Student: The target is a YbaB/EbfC family nucleoid-associated protein from an unclassified Microbacterium: MDDATSRAITAMHERIDAQIAQAQRLAEDSARLTAQVESTVVEVSSSDRTVTVRARPSGAVDEVALGPSAAERDPRVLGALITETVARAQRAAAERAVSEMAAILGADSPLVAETRAELERAFPGPRGGEGIRYS

The starting nanobody, numbered sequentially along its chain: EVQLVESGGGLVQPGGSLRLSCTTSTSSALLVVAGWYRQAPGKQRELVASIFGDTNTNYADSMKGRFTISRDNARNTVFLEMNNLTTEDTAVYYCNALIWRVLFGLKNYWGQGTQVTVSS

A model of the two together, with the target as the first chain:
């Protein structure tokens, strides 16, 4: 076997090995992102901690917990506080997932910017992470 | 709710070219991973090409050099350019994408498929 043929065979094997490794890394990165997003739960409390909500990036609400001061609240005021705290929890959970995807897609991606704009429209209200805890 | 809409299939002669497109039904969808798969009669569905994020592409060995996957992030569209087609490329081609949506989270979607037929 001459040198040119031997080098061609070696180069072909190296290209194949690199493609297999790249495909495996792509599959692993995709699965890791999916698992990380699906395991995310964000906890948000109202400023007086009367209401604490746990939510997932899907919008699912795992728990609404009421503190002792809830019994002293007007039911309509409490209902509004719950509604606001749920929206904040859902927003915080979704934002964490979007930040994970931004790391992959590039922070300057137009799709990431549009997704963040949709997030602001879907969950309007006070910004901020006060009372936010990640589990 | 989200549908992947495939287009660009059809009948082509050997040596010909086709460009497949796959787009989402809503602009709020963020395609994180997208790919093309194909299934010929009597065969298992196989990966043709995939793209993770903006630039990380993967191709099956038999498509190398003939097929190109790309995306237009402004239009939420993924393309497969197929060149130098042979009768062995005859199959139904499916789009697959991992899509983020506000209030729905991160989920995987399949298109309905588009037929590509290479014949003289």
């Amino acid at each position: 076997m001459d040198d040119a043929t031997s080098r061609a065979i070696t180069a072909m094997h190296e290209r194949i090995d690199a493609q297999i490794a790249q495909a495996q890394r792509l599959a692993e990165d995709s699965a890791r992102l999916t698992a990380q997003v699906e395991s995310t739960v964000v906890e948000v409390s109202s400023s007086d901690r009367t209401v604490t909500v746990r939510a997932r990036p899907s919008g699912a609400v795992d728990e609404v917990a009421l503190g002792p001061s809830a019994a002293e609240r007007d039911p309509r005021v409490l209902g509004a506080l719950i509604t606001e705290t749920v929206a904040r929890a859902q927003r915080a959970a979704a934002e964490r997932a979007v930040s994970e995807m931004a790391a992959i897609l590039g922070a300057d991606s137009p799709l990431v910017a549009e997704t963040r704009a949709e997030l602001e429209r879907a969950f309007p209200g006070p910004r901020g992470g006060e009372g936010i805890r990640y589990s | 709710e989200v549908q992947l809409v495939e287009s660009g299939g059809g009948l082509v002669q050997p040596g010909g070219s086709l460009r497949l497109s796959c787009t989402t039904s809503t602009s709020s969808a963020l395609l994180v991973v997208a790919g093309w798969y194909r299934q010929a009669p009597g065969k298992q569905r196989e990966l043709v090409a995939s793209i993770f994020g903006d630039t990380n592409t993967n191709y099956a060995d038999s498509m190398k050099g003939r097929f190109t996957i790309s995306r237009d992030n402004a239009r939420n569209t993924v393309f497969l350019e197929m060149n130098n087609l042979t009768t062995e490329d005859t199959a139904v081609y499916y789009c697959n994408a991992l899509i983020w949506r506000v209030l729905f989270g991160l989920k995987n979607y399949w298109g309905q498929g588009t037929q590509v037929t290479v014949s003289s």

Tutor: All structures and binding effects here are a model's predictions, presumably reasonable but not measured.

Student: The first mutant combines G53→D in CDR2 with L103→V in CDR3. G53 grazes target I104 and L105, and L103 rests against target F123. What happens?

Tutor: Predicted affinity decreases sharply, and the model cannot place the binder reliably. Aspartate may be unwelcome beside hydrophobic residues, or valine too short to reach F123.

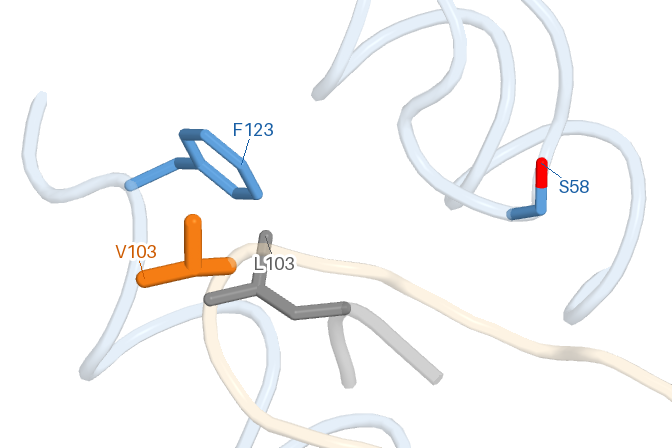
L103→V near target S58 and F123, with the old side chain gray, the new one orange and target residues blue. Each close-up shows one of several predicted models, with close polar atoms joined by dashes; the discussion ignores those that don't recur across predictions.

Student: What about T57→A with L106→Y? T57 hydrogen-bonds through the backbone to target Q22, and L106 lies against target L33 and V37.

Tutor: This ranks far worse, with no dependable pose. Alanine keeps its backbone, so I suspect the bulky tyrosine, though the pairing leaves that open.

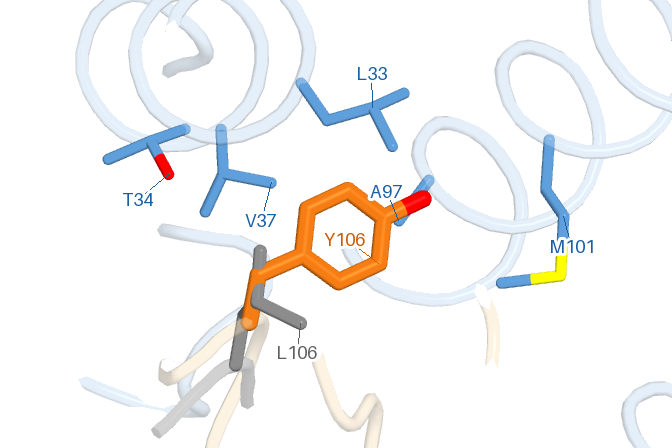
L106→Y among target L33, T34, V37, A97 and M101.

Student: And S28→W with G53→R? S28, in CDR1, contacts target E118, while G53 skims target I104 and L105.

Tutor: The pair is predicted to destabilize the complex greatly, leaving its arrangement uncertain. Either large side chain might lack room.

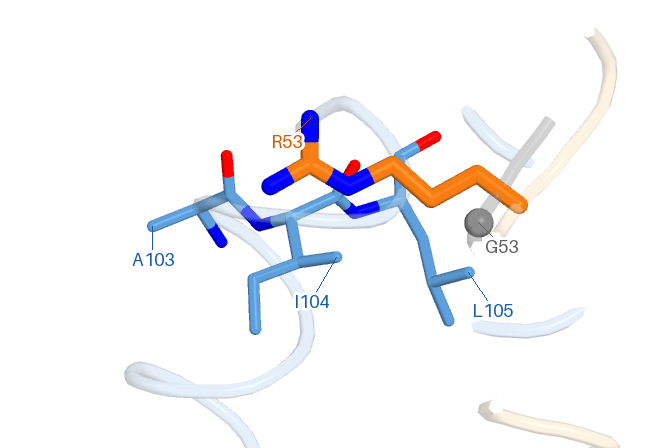
G53→R overlaid on the earlier pose, beside target A103, I104 and L105.

Student: Next come F52→L and F104→G. F52, in CDR2, presses on target L26, D29 and I104. F104, in CDR3, only brushes target S58.

Tutor: Predicted affinity increases, and this becomes the working design. L52 keeps only I104, G104 still brushes S58, and binder S28 loosens from E118. These thinner contacts don't explain the gain.

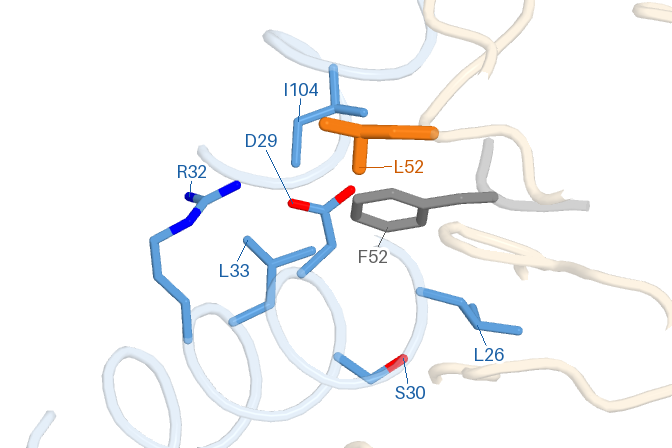
F52→L near target L26, D29, S30, R32, L33 and I104.

Student: Suppose we add S50→R and go back with L52→F? In CDR2, S50 sits against target L26, and L52 against target I104.

Tutor: That is predicted to bind more tightly, so both are carried forward. F52 spreads over target L26, D29, S30, I104 and L105, while R50 just reaches target A23. Binder N58 also meets A23, and binder G105 gains a backbone hydrogen bond with target P57, though binder L98 leaves S30. The broad ring plausibly covers this helical surface well, but I can't separate its effect from the arginine's.

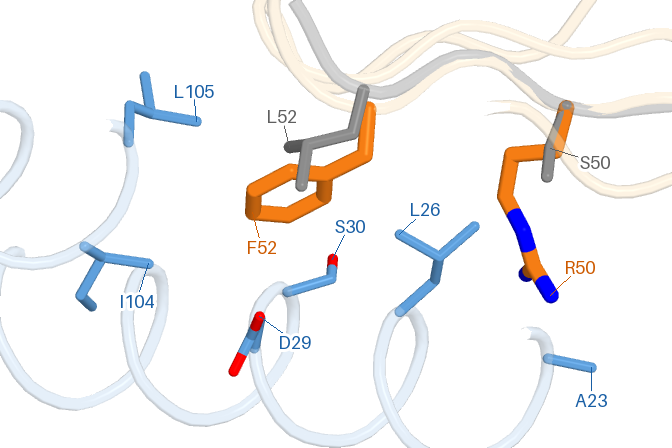
L52→F and S50→R, with the old binder overlaid on the new pose, near target A23, L26, D29, S30, I104 and L105.

Student: How does S28→V fare? The serine now scarcely touches target E118.

Tutor: It is expected to hurt badly. V28 finds no lasting contact, and the interface shifts. Binder D54 and R75 lose their hold on target L111, and the G105 bond to target P57 goes. Binder W100, G104 and L106 gain contacts with target V98, S58 and T34, respectively, apparently without compensating. Perhaps the branched valine reshapes CDR1.

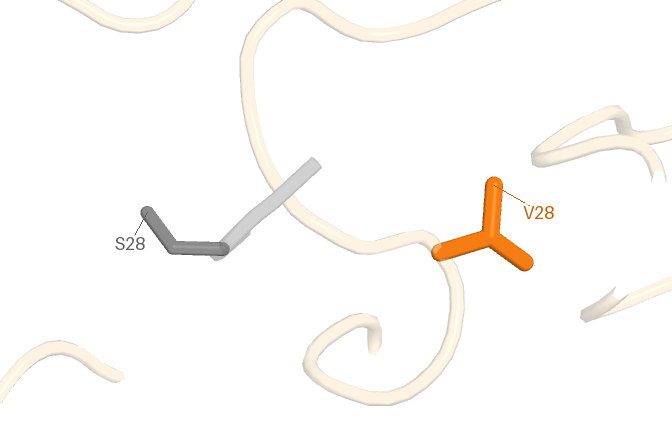
S28→V, with the old binder overlaid on the new pose and no target residue close enough to draw.

Student: What of F52→N with L106→A? F52 covers that patch around target L26 and I104, and L106 meets target L33 and V37.

Tutor: Predicted binding is much weaker, and no convincing pose emerges. Both substitutions remove hydrophobic surface, so either could be responsible.

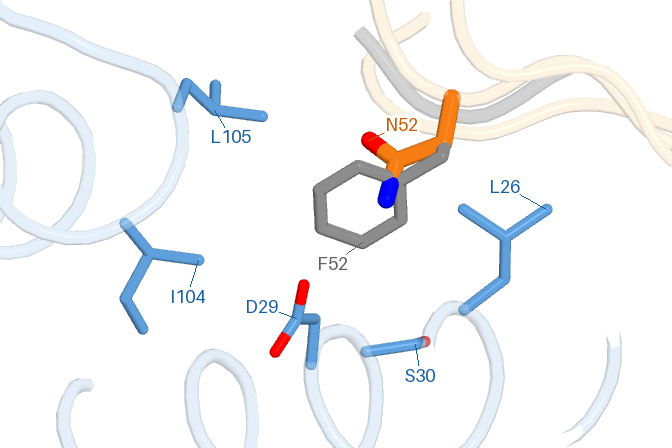
F52→N overlaid on the earlier pose, near target L26, D29, S30, I104 and L105.

Student: And G105→L alone? That CDR3 glycine bonds backbone to backbone with target P57.

Tutor: The mutant ranks far worse and cannot be docked with confidence. Glycine probably permits a close approach or a backbone turn that leucine cannot manage.

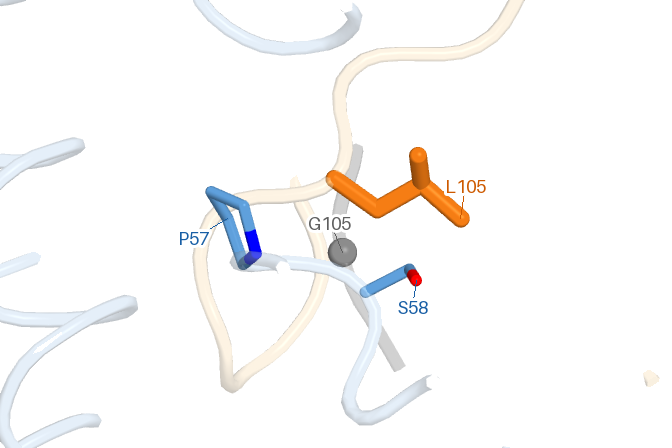
G105→L beside target P57 and S58.

Student: Then G53→S with G105→V? G53 lightly touches target L105 and L111, and G105 has its bond to target P57.

Tutor: Predicted affinity drops steeply, with the pose unresolved. Given the leucine result, valine at 105 could be enough, so we learn little about the serine.

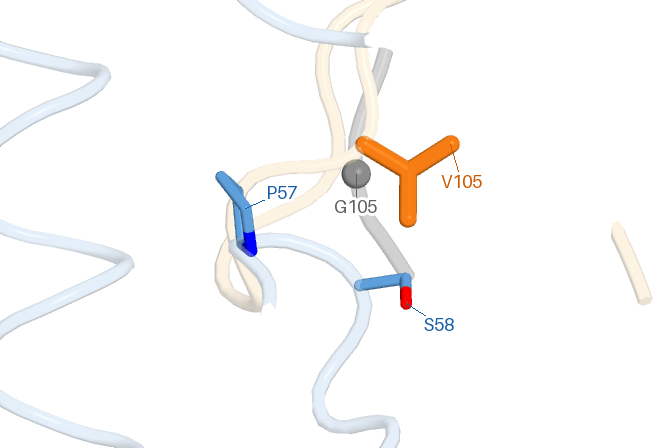
G105→V beside target P57 and S58.

Student: How about G53→R with L103→D? G53 borders target L105 and L111, and L103 nestles against target Q90 and F123.

Tutor: Together they are expected to hurt greatly, and the binder has no reliable placement. Each puts a charge beside hydrophobic target residues, which may be costly.

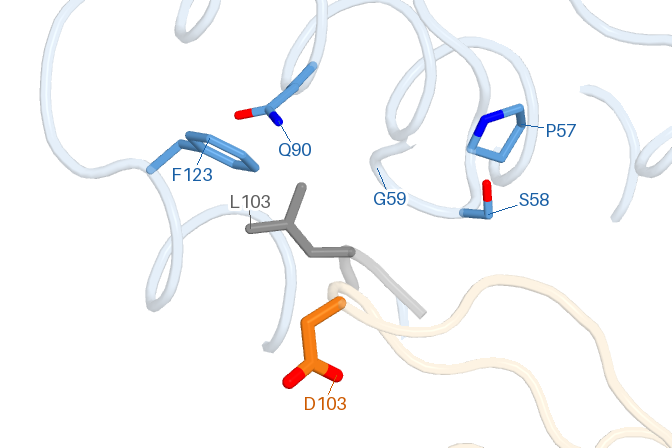
L103→D overlaid on the earlier pose, near target P57, S58, G59, Q90 and F123.

Student: And R50→F with G53→P? R50 grazes target A23, and G53 grazes target L105 and L111.

Tutor: This is predicted to destabilize the complex severely, again without a trustworthy pose. Proline could distort CDR2. Every mutant replacing G53 so far ranks poorly, but each carries a second substitution.

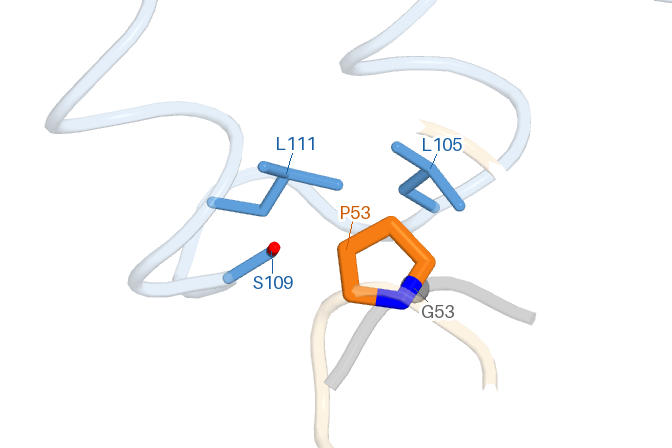
G53→P overlaid on the earlier pose, near target L105, S109 and L111.

Student: What does V33→L do in CDR1? The valine makes only glancing contact with target S30.

Tutor: It is predicted to stabilize the complex and joins the working design. The leucine lightly touches target L26 and S30. Meanwhile, binder F52 gains target L33, and binder D54 settles against target S109. The longer side chain may act indirectly, by positioning CDR2.

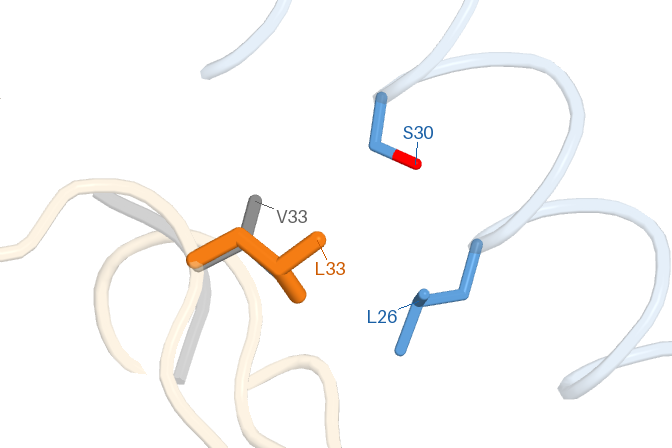
V33→L near target L26 and S30.

Student: What if we restore the ring with G104→F? The glycine skirts target P57 and S58.

Tutor: Predicted affinity is about unchanged, so glycine stays. Phenylalanine touches the same residues just as faintly. This side chain seems to matter little here, which cautions against crediting F104→G for the earlier gain.

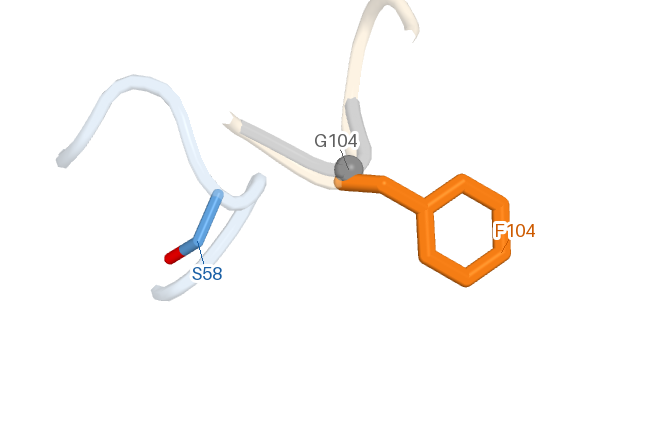
G104→F beside target S58.

Student: And W100→F in CDR3? The tryptophan lies against target P57, A94, A97, M101 and T115.

Tutor: It ranks about the same, and we keep tryptophan. F100 gives up P57 and A94, holds the rest and adds target V98. A smaller aromatic apparently serves this mostly nonpolar pocket too.

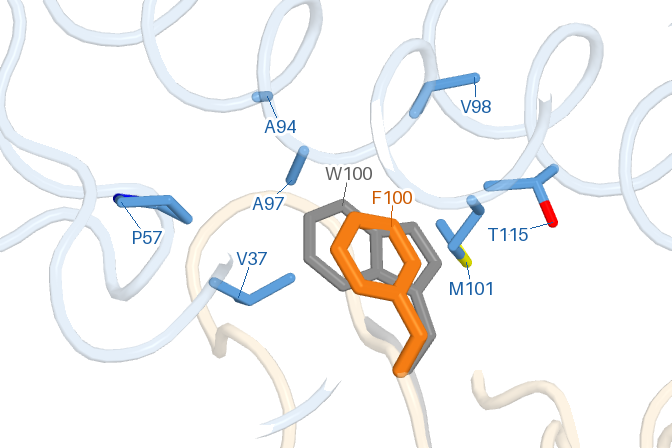
W100→F among target V37, P57, A94, A97, V98, M101 and T115.

Student: What about S28→G, where serine is just within reach of target E118?

Tutor: It is expected to make little difference, and serine remains. Glycine keeps the faint contact. So valine's trouble probably comes from its shape, rather than from losing the hydroxyl.

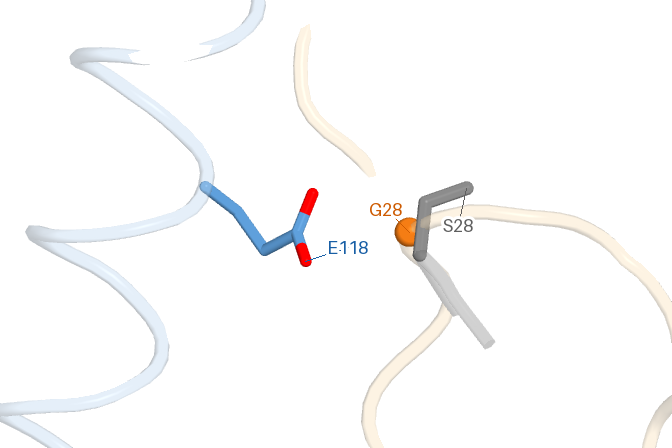
S28→G beside target E118.

Student: And L30→I in CDR1? The leucine leans on target E114, T115 and E118.

Tutor: Predicted binding holds roughly level, so leucine stays. I30 trades E114 for target L111, while binder V32 loses L111. The similar side chain seems simply to redistribute the packing.

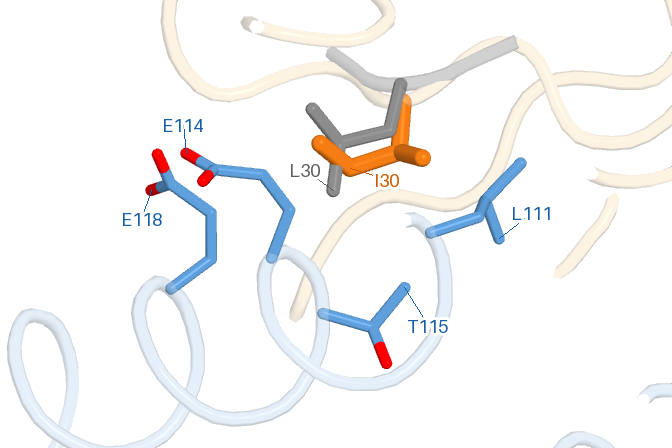
L30→I near target L111, E114, T115 and E118.

Student: What happens with N56→R in CDR2? The asparagine rests on target L26.

Tutor: The ranking hardly moves, and it isn't adopted. R56 lies against target D29 and forms a salt bridge with it, but also approaches the positive target R25. Binder T57 loses its hydrogen bond to target Q22. The gains and costs may cancel.

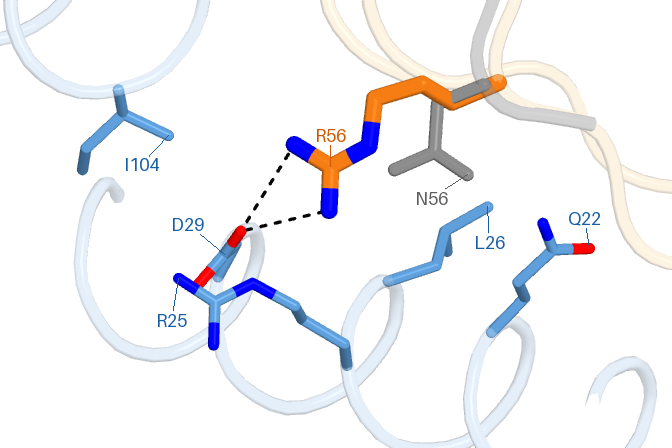
N56→R near target Q22, R25, L26, D29 and I104.

Student: And L103→D by itself, replacing the leucine against target Q90 and F123?

Tutor: Predicted affinity decreases dramatically, and no credible pose remains. A short, charged side chain is probably a poor partner for the F123 ring. This substitution could also account for the earlier result with G53→R.

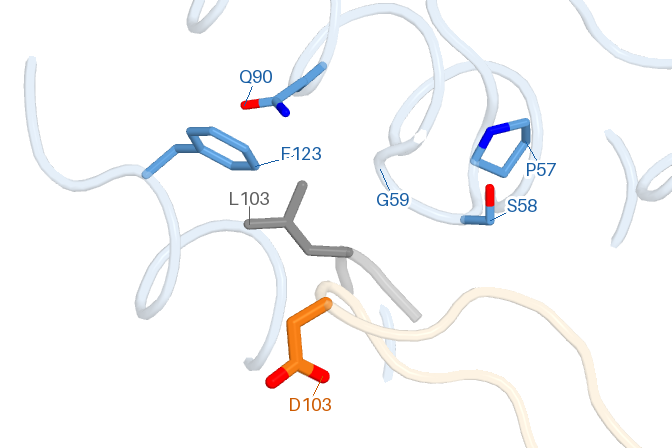
L103→D alone, overlaid on the earlier pose, near target P57, S58, G59, Q90 and F123.

Student: Which design is best overall?

Tutor: The working design, with V33→L, S50→R and F104→G. It ranks far better than the start and has a confidently predicted interface: EVQLVESGGGLVQPGGSLRLSCTTSTSSALLVLAGWYRQAPGKQRELVARIFGDTNTNYADSMKGRFTISRDNARNTVFLEMNNLTTEDTAVYYCNALIWRVLGGLKNYWGQGTQVTVSS

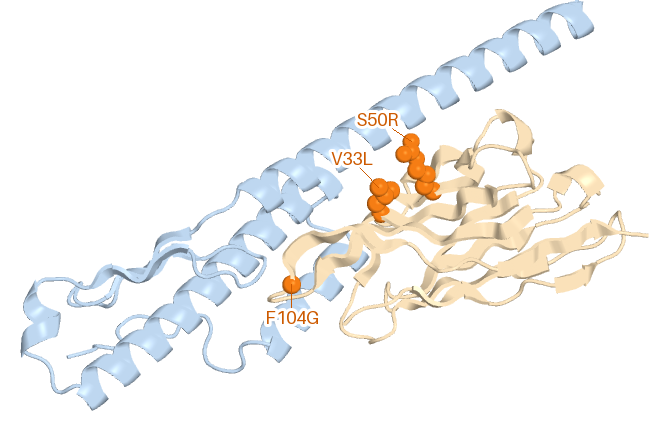
The final complex, with the target pale blue, the binder pale orange and side chains differing from the start as orange spheres.

Student: So what does this target want from a binder?

Tutor: The predictions favor hydrophobic coverage of its helices. Binder F52 spans the patch around target L26, L33, I104 and L105, with leucine preferred to valine at binder position 33. An aromatic at 100, tryptophan or phenylalanine, fits by target A97 and M101, and leucine or isoleucine at 30 meets target T115 and E118. Binder V102 and L103 cover target F123, and L106 covers target L33 and V37.

Hydrogen bonds complete the modelled interface: binder D54 to target S109 and the L111 backbone, T57 to target Q22, and G105 to target P57.

The predictions favor glycine at binder position 105 and serine or glycine at 28, while 56 and 104 tolerate the alternatives tried. They argue against leucine at 105, valine at 28 and aspartate at 103. Keeping G53 and L106 also looks prudent, though neither is ever changed alone.